# Nanobody variants against a Bacillales YdhG-like protein

The target is a YdhG-like domain-containing protein from Bacillales, and the sequence used here may be a single domain of it.

Target sequence: MTKQKPQNIDEYVSQFPLETQRTLNALLTCLSEVVPEAEKGLKWGVPAFTYRRVLFTVGAFKNHINFYPTPATINTFNKELKPFSTTKSAIQLQLNQPLPFKLIREIARHRFKDVVENDAKWM

The site is a group of β-strands and their neighbouring loops, where aromatic side chains lie among lysines and arginines. The binder is a 117-residue nanobody (VHH).

Starting sequence: QWQLVESGGGLVQAGGSLRLSCTASGFTVDDAYMGWYRQTAGNEREWVAFIIMGGDINYADSVKGRFTISRDNAKNTVYLQMNSLKPEDTAVYYCAAGNHDDIDMSWGQGTPVTVSS

Modelled complex:
């Protein structure tokens, strides 16, 4: 019998090792505190925060967690993100290091404000 | 408008393989979340796999190690290679696309897959 597929964020998180769960929950809590207005759920099999548009998503992988705040937002924070591993769409957060909560809050707050004030798009 | 056309479905014996294709028009596949969902009769569509711009890939646990999603940007096409197929994989498979601009996804018409025992 195949394992039940996750239908919500809690089920998504529960499928990972405990170390990953702790980091995921810390990140998701941080984002929830920044944007309490956002609806939370799964999109494309990953946690997503939505307010008018999808603000950001979070995905867990074997050795890291990706935070996807949009390519436009990553470009805006290019200087601050220099010490971190990034792709065009992702900020890669290492499981064995403390989360950069101050920067994550700034990025999430910027994305939210940009959507509310400027109807900011993905790129 | 965003359009997605799936192909490659059919009848296959358990243990067999199929490759599904999803060709996009109206947008570039490497500029979106691209994924596959499947639906059995009387149930909601369930997520199977997705690929994000930048190449990050995620799979549902039930297909990990058996299914591979890939992208061919020159053909504007996303593939789902399905190996070691089981009767439980029988479903209509849908290609889906989206980005952070809209809450809703764009869907293809679906391609049926039947895995016989």
């Amino acid at each position: 019998m195949t394992k039940q597929k996750p239908q919500n964020i809690d089920e998504y998180v529960s499928q990972f090792p405990l170390e990953t769960q702790r980091t995921l929950n810390a990140l998701l809590t941080c984002l929830s505190e920044v944007v309490p207005e956002a609806e939370k759920g799964l999109k494309w099999g990953v946690p997503a925060f939505t307010y008018r548009r999808v603000l950001f998503t979070v995905g867990a992988f074997k050795n890291h967690i990706n935070f996807y705040p949009t390519p436009a937002t990553i470009n805006t924070f290019n200087k601050e993100l220099k010490p971190f591993s990034t792709t065009k769409s992702a900020i890669q957060l290492q499981l064995n290091q403390p989360l950069p909560f101050k920067l994550i809050r700034e990025i999430a707050r910027h994305r939210f404000k940009d959507v509310v004030e400027n109807d900011a798009k993905w790129m | 408008q965003w359009q997605l056309v799936e192909s490659g479905g059919g009848l296959v014996q358990a243990g067999g393989s199929l490759r599904l294709s999803c060709t996009a028009s109206g947008f570039t596949v490497d500029d979106a979340y691209m994924g596959w969902y499947r639906q059995t009769a009387g149930n909601e569509r369930e997520w199977v796999a997705f690929i994000i711009m930048g190449g990050d890939i995620n799979y549902a646990d039930s297909v990990k190690g058996r299914f591979t999603i890939s992208r061919d940007n020159a053909k504007n096409t996303v593939y789902l290679q399905m190996n070691s197929l089981k009767p439980e994989d029988t479903a209509v498979y849908y290609c889906a696309a989206g980005n952070h601009d809209d809450i809703d996804m764009s869907w293809g018409q679906g391609t049926p897959v039947t895995v016989s025992s």

Residues are numbered sequentially along each chain, not by an antibody scheme. All structures and effects come from comparing computationally predicted interfaces, and none is measured.

In the starting model, binder Tyr33 in CDR1 lies against target Trp44 and Trp122. CDR2 covers target Val46, Phe61 and Tyr68, while the CDR3 backbone hydrogen-bonds to target Lys43, Arg53 and Val54. The framework reaches target Lys5 and Trp44. Each candidate is compared with the parent sequence, meaning the best design up to that point.

Candidate 1. Ile52→Leu, Ile57→Met, Asp101→Glu and Ile103→Arg together are predicted to be highly damaging. In the parent sequence, Ile52 rests on target Tyr68, Ile57 grazes target Phe61, Asp101 hydrogen-bonds to the backbone of target Trp122, and Ile103 lies against target Thr50. A longer acid may misplace that bond, and an arginine may be unwelcome near target Lys43 and Arg53. The variant has no reliable binding geometry, however, and the four effects cannot be separated.

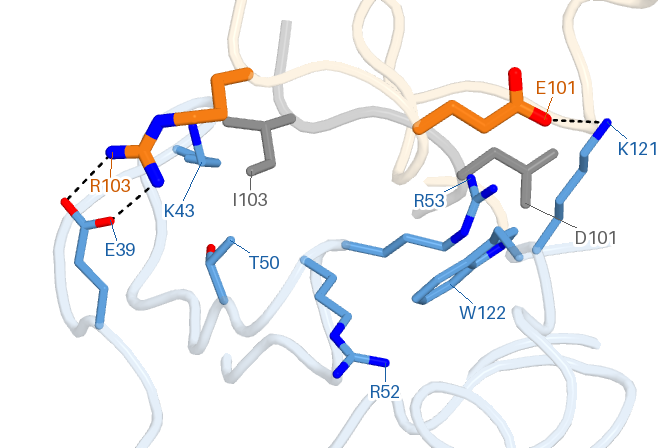
Ile103→Arg and Asp101→Glu near target Lys43, Thr50, Arg53 and Trp122, with old side chains gray, new ones orange and target residues blue. Each close-up shows one of several predicted models, with close polar atoms joined by dashes; only those that persist from model to model count as bonds in the text.

Candidate 2. The pair Tyr33→Phe and Phe50→Val is predicted to destabilize the complex severely. Both original side chains contact target Trp44, and Tyr33 also hydrogen-bonds to target Thr57. Phenylalanine lacks the hydroxyl for that bond, and valine offers much less surface than a ring. Either loss could explain why the binder can no longer be placed with confidence.

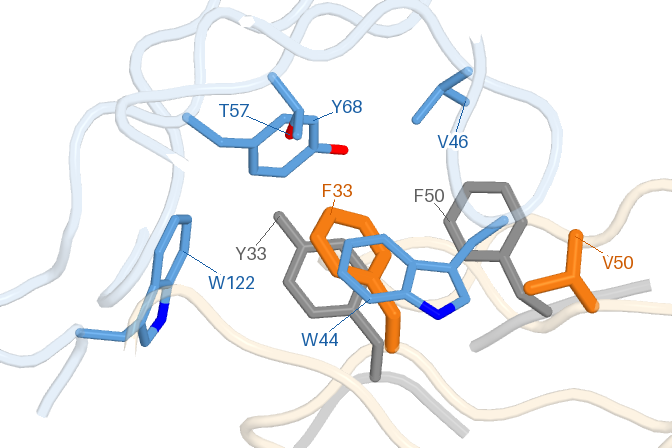
Tyr33→Phe and Phe50→Val with target Trp44, Val46, Thr57 and Trp122.

Candidate 3. Combining Met53→Tyr with Asp102→Phe is predicted to be strongly deleterious. The flexible Met53 fits among target Pro71, Lys88, Ser89, Trp122 and Met123, where a rigid ring may be hard to accommodate. Asp102 only brushes target Arg53 and Val54, so it has few contacts to lose. Without a dependable model of the variant, the cause stays open.

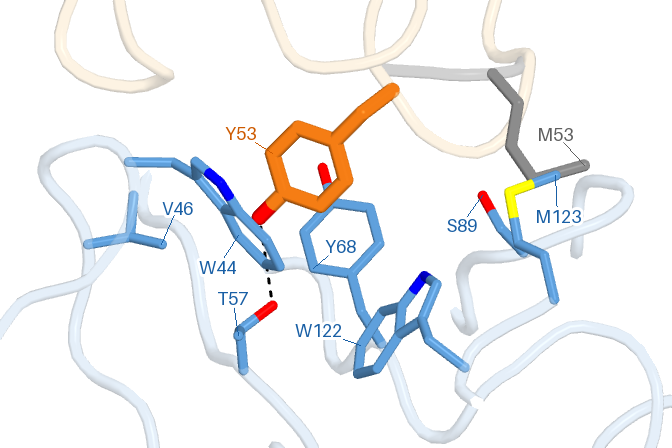
Met53→Tyr beside target Tyr68, Ser89, Trp122 and Met123.

Candidate 4. With Phe50→Met, Ile52→Tyr, Asp56→Ile and Asp101→Glu, the complex is predicted to be greatly destabilized. In the parent sequence, Asp56 hydrogen-bonds to target Asn66 and Tyr68, which an isoleucine side chain cannot do. The other mutations alter the residues facing target Trp44, Tyr68 and Trp122. Several parts of the interface are thus disturbed at once, and no clear binding mode emerges.

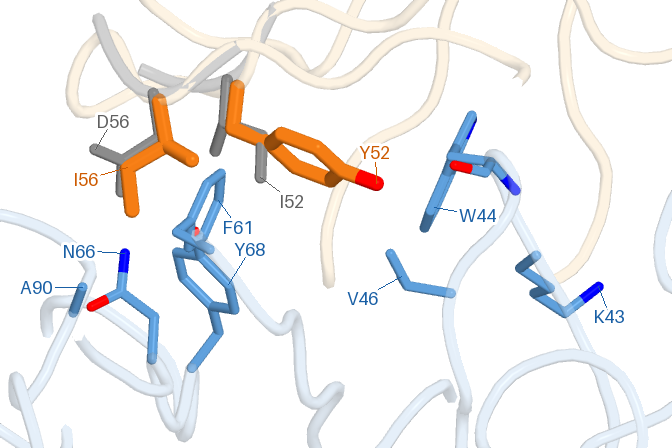
Asp56→Ile and Ile52→Tyr, laid onto the parent's pose, near target Phe61, Asn66 and Tyr68.

Candidate 5. Ile52→Phe, Met53→Phe, His100→Asp and Asp102→Arg are predicted to be very damaging as a set. His100 normally nestles against target Val54, Phe56, Thr70 and Trp122, a largely nonpolar setting that probably suits a carboxylate poorly. Arg102 would also bring a positive charge close to target Arg53. The variant's placement is uncertain, and the result does not condemn any one mutation.

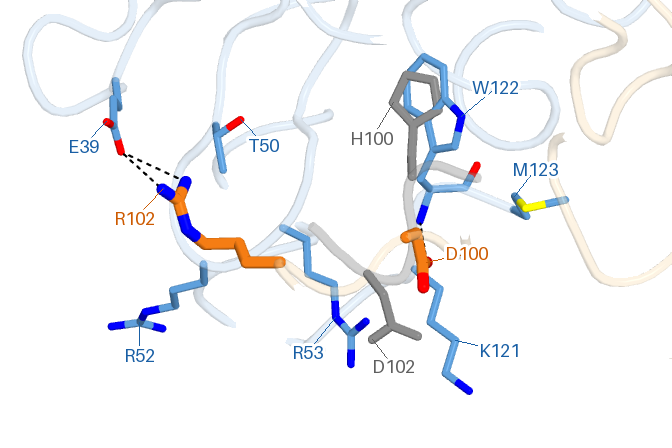
His100→Asp and Asp102→Arg with target Arg52, Arg53, Lys121 and Trp122.

Candidate 6. For Ile57→Thr with Asn58→Asp, the predicted effect is strongly deleterious. Both original residues make only glancing contact with target Phe61, and Asn58 also skims target Tyr12, Val46 and Ala60. A new charge may be costly beside this nonpolar patch, but such light contacts do not account for the loss of a well-defined complex.

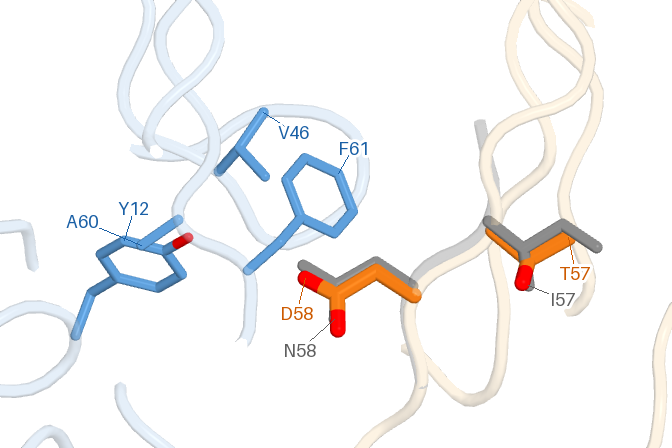
Asn58→Asp and Ile57→Thr, superimposed on the parent's pose, with target Tyr12, Val46, Ala60 and Phe61.

Candidate 7. Tyr33→Val plus Asp56→Ser is predicted to destabilize the complex sharply. Valine offers neither the ring that meets target Trp44 and Trp122 nor the hydroxyl that bonds to target Thr57. Serine remains polar but may be too short to bridge target Asn66 and Tyr68. Both explanations are inferred from the parent, since the variant yields no trustworthy arrangement.

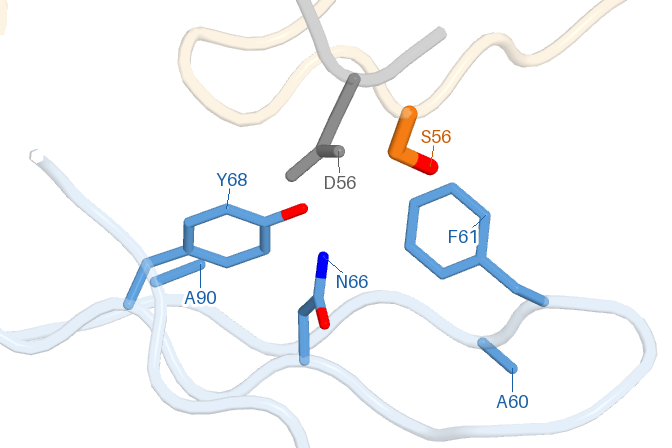
Asp56→Ser next to target Phe61, Asn66 and Tyr68.

Candidate 8. On its own, Ile57→Thr is predicted to be highly damaging, leaving the binder without a settled position. This mutation is therefore enough to account for candidate 6, and the effect of Asn58→Asp remains unknown. The faint contact between Ile57 and target Phe61 does not explain the result. One possibility is that isoleucine supports the shape of CDR2.

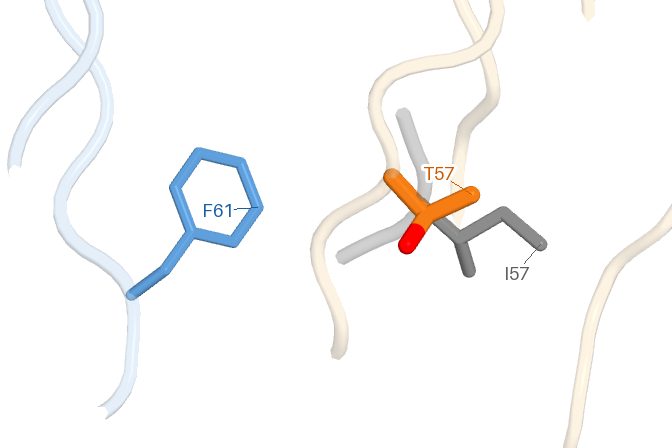
Ile57→Thr beside target Phe61.

Candidate 9. Together, Ile52→Phe and Met53→Pro are predicted to stabilize the complex greatly. Where Ile52 meets only target Tyr68, Phe52 spans target Val46, Phe61 and Tyr68, a hydrophobic patch well suited to a ring. Pro53 keeps contact with target Ser89 but gives up methionine's wider packing and backbone hydrogen bond, perhaps compensating by stiffening the loop. Binder Asp31 also gains contact with target Trp122, and binder Asp56 gains a hydrogen bond to target His64. The credit belongs to the pair, although candidate 5 shows that Phe52 is not sufficient in every background. This variant becomes the parent sequence.

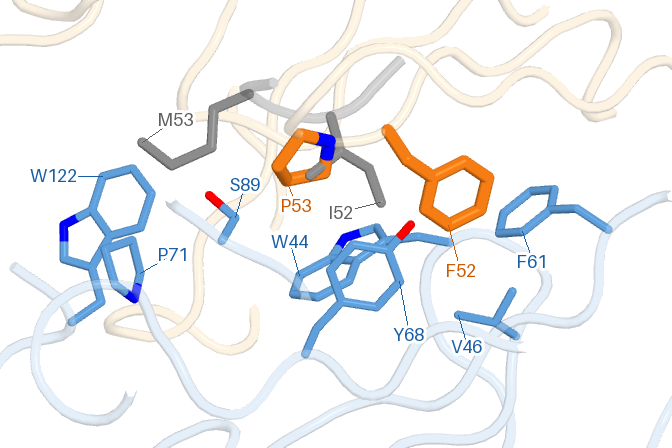
Met53→Pro and Ile52→Phe among target Val46, Phe61, Tyr68, Ser89 and Trp122.

Candidate 10. Introducing Asn99→Trp and Asp101→Leu is predicted to be severely deleterious. In the current parent, Asp101 forms a salt bridge with target Arg53 and hydrogen-bonds to target Trp122, and a leucine side chain can do neither. Asn99 also lies against that tryptophan, where a much larger residue may cause crowding. No reliable complex is available to distinguish these causes.

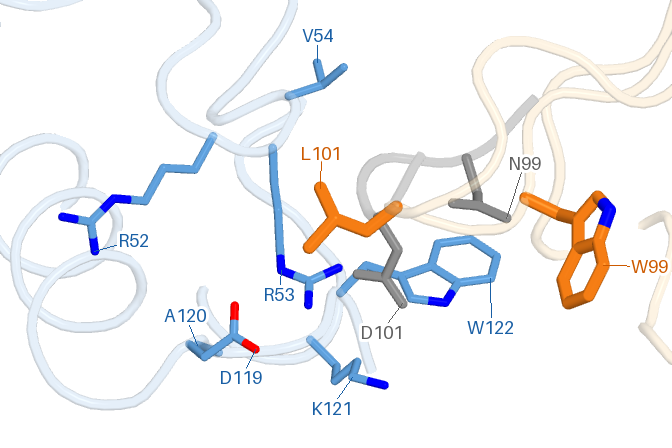
Asp101→Leu and Asn99→Trp, laid onto the parent's pose, near target Arg53, Lys121 and Trp122.

Candidate 11. Asn58→Met, Asp102→Tyr, Ile103→Pro and Met105→Glu are jointly predicted to be advantageous. Position 58 shifts its contact from target Phe61 to target Gly45 and Val46, a plausible surface for a flexible nonpolar chain. Glu105 still lies against target Trp44 and adds a hydrogen bond to it. Tyr102, like the aspartate it replaces, hardly reaches the target. Pro103 trades packing against target Thr50 for a backbone hydrogen bond to target Lys43. Their individual contributions are unresolved, and all four pass into the new parent sequence.

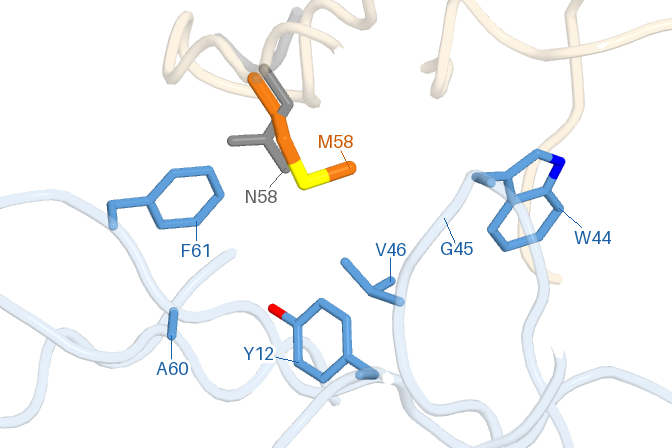
Asn58→Met with target Gly45, Val46 and Phe61.

Candidate 12. The reversion Pro103→Ile is predicted to be beneficial. The backbone hydrogen bond to target Lys43 persists, so it does not require proline, and isoleucine adds packing against target Arg53, possibly along the nonpolar part of that side chain. A favorable group of mutations can thus include one that is better undone. Ile103 is carried forward in the parent sequence alongside Met58, Tyr102 and Glu105.

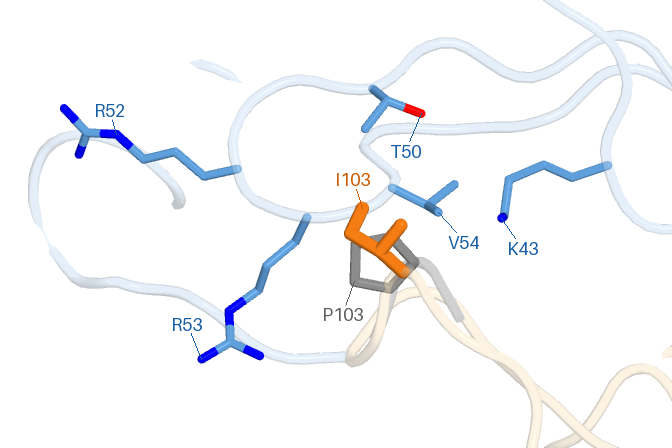
Pro103→Ile near target Lys43, Thr50 and Arg53.

Candidate 13. When Phe52→Ile is paired with Gly98→Tyr, a large destabilization is predicted. The first mutation removes the ring that spans target Val46, Phe61 and Tyr68. The second puts a bulky side chain where glycine just reaches target Trp44, which could crowd the interface or distort CDR3. The binder's orientation becomes uncertain, and either mutation could be responsible.

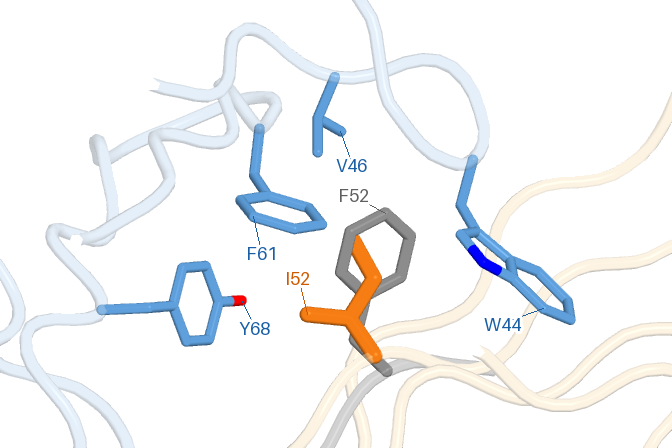
Phe52→Ile among target Trp44, Val46, Phe61 and Tyr68.

Candidate 14. The single mutation His100→Asp is predicted to be highly deleterious. In the parent sequence, His100 is surrounded by target Trp44, Val54, Phe56, Tyr68, Thr70 and Trp122, and its backbone pairs with that of target Val54. Aspartate probably fills this pocket poorly and pays a penalty for burying its charge. No convincing complex is modelled, which supports the suspicion that this mutation contributes to the result of candidate 5.

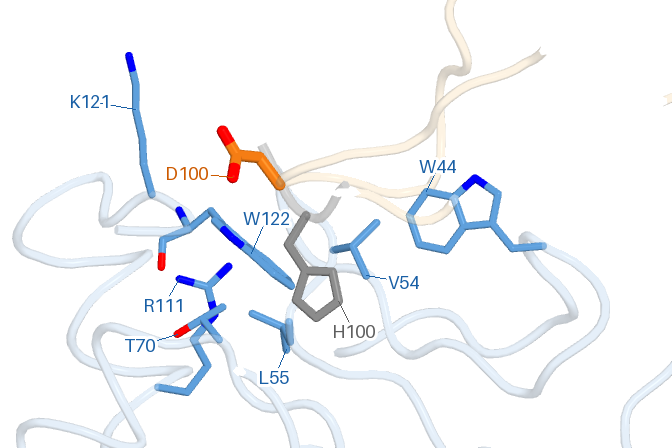
His100→Asp, superimposed on the parent's pose, with target Trp44, Val54, Thr70 and Trp122.

Candidate 15. Phe50→Val alone is predicted to destabilize the complex. Phenylalanine lies against target Trp44, whereas the shorter valine scarcely reaches it. Binder Glu46 and Trp47 also lose their interactions with target Lys5, including a salt bridge, which suggests that the ring helps seat the nearby framework. A new contact between binder Ile103 and target Thr50 does not make up the difference.

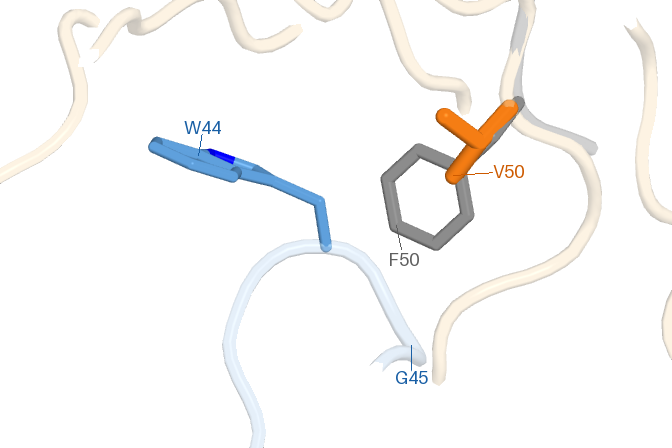
Phe50→Val beside target Trp44 and Gly45.

Candidate 16. Pro53→Ile is predicted to be very damaging. In this parent, Pro53 touches target Tyr68 and Trp122, and isoleucine keeps only the latter contact. Binder Asp31 loses both its hydrogen bond and its packing with target Trp122. In the framework, Trp47 loses a backbone bond to target Lys5, although it and Glu46 gain some packing. Proline may hold a loop shape that positions its neighbours, a role that hydrophobic bulk does not appear to fill.

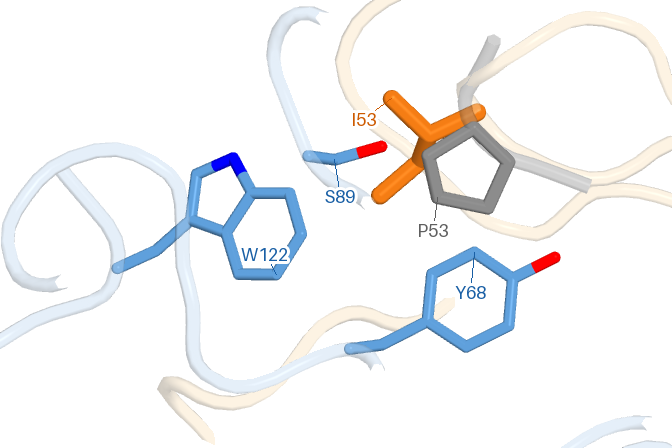
Pro53→Ile with target Tyr68, Ser89 and Trp122.

Candidate 17. The combination of Tyr33→Phe, Phe50→Met, Asn99→Leu and Glu105→Tyr is predicted to be strongly deleterious. Phe33 keeps its aromatic contacts and adds target Tyr68, but loses the hydrogen bond to target Thr57. Met50 hardly meets target Trp44, and position 99 moves from target Trp122 to Met123. Tyr105 still contacts target Trp44, now bonding to its backbone. Binder Asp31 also releases target Trp122, and the salt bridge from binder Glu46 to target Lys5 disappears. The scattered new packing apparently cannot replace these interactions, and the parent sequence is retained.

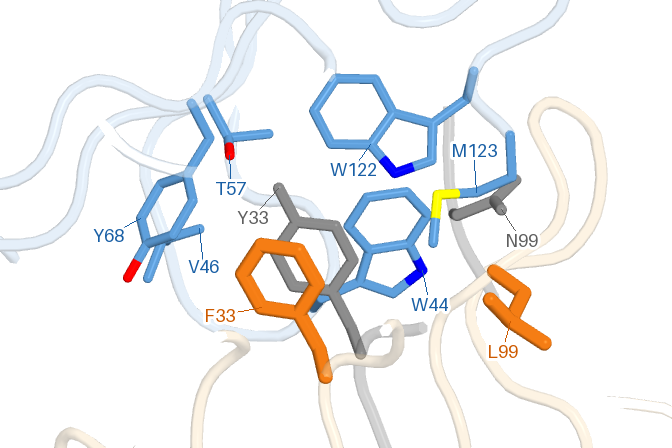
Tyr33→Phe and Asn99→Leu near target Trp44, Thr57, Tyr68, Trp122 and Met123.

The best design overall is candidate 12, which is predicted to form a much more favorable complex than the starting sequence and has a confidently modelled interface. It carries Ile52→Phe, Met53→Pro, Asn58→Met, Asp102→Tyr and Met105→Glu.

Final sequence: QWQLVESGGGLVQAGGSLRLSCTASGFTVDDAYMGWYRQTAGNEREWVAFIFPGGDIMYADSVKGRFTISRDNAKNTVYLQMNSLKPEDTAVYYCAAGNHDYIDESWGQGTPVTVSS

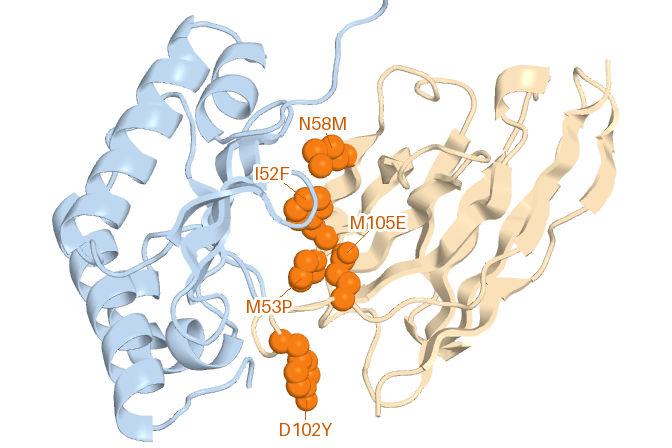
The whole final complex, with the target pale blue, the binder pale orange and side chains that differ from the start shown as orange spheres.

The predictions favor a binder that sets rings against the target's aromatic surface at Trp44, Phe61, Tyr68 and Trp122. Single mutations support binder His100 in the pocket beside target Val54, Phe50 against target Trp44, Pro53 in CDR2, and Ile103 against target Arg53. They also favor isoleucine over threonine at binder position 57, despite its minimal contact. Evidence from combined mutations supports phenylalanine at 52, tyrosine with its hydroxyl at 33, methionine at 58 and a hydrogen-bonding glutamate at 105. Tyr102 has no clear role.

Around this core, the favored models use acidic binder residues for polar contacts: Asp31 with target Lys88 and Trp122, Glu46 with target Lys5, Asp56 with target His64 and Asn66, and Asp101 with the backbone of target Trp122. The predictions argue against aspartate at 100, valine at 50, isoleucine at 53, threonine at 57 and proline at 103. Less directly, because these changes appear only in combinations, they also disfavor replacing Tyr33, Asp56 or Asp101 and adding bulk at binder positions 98 and 99.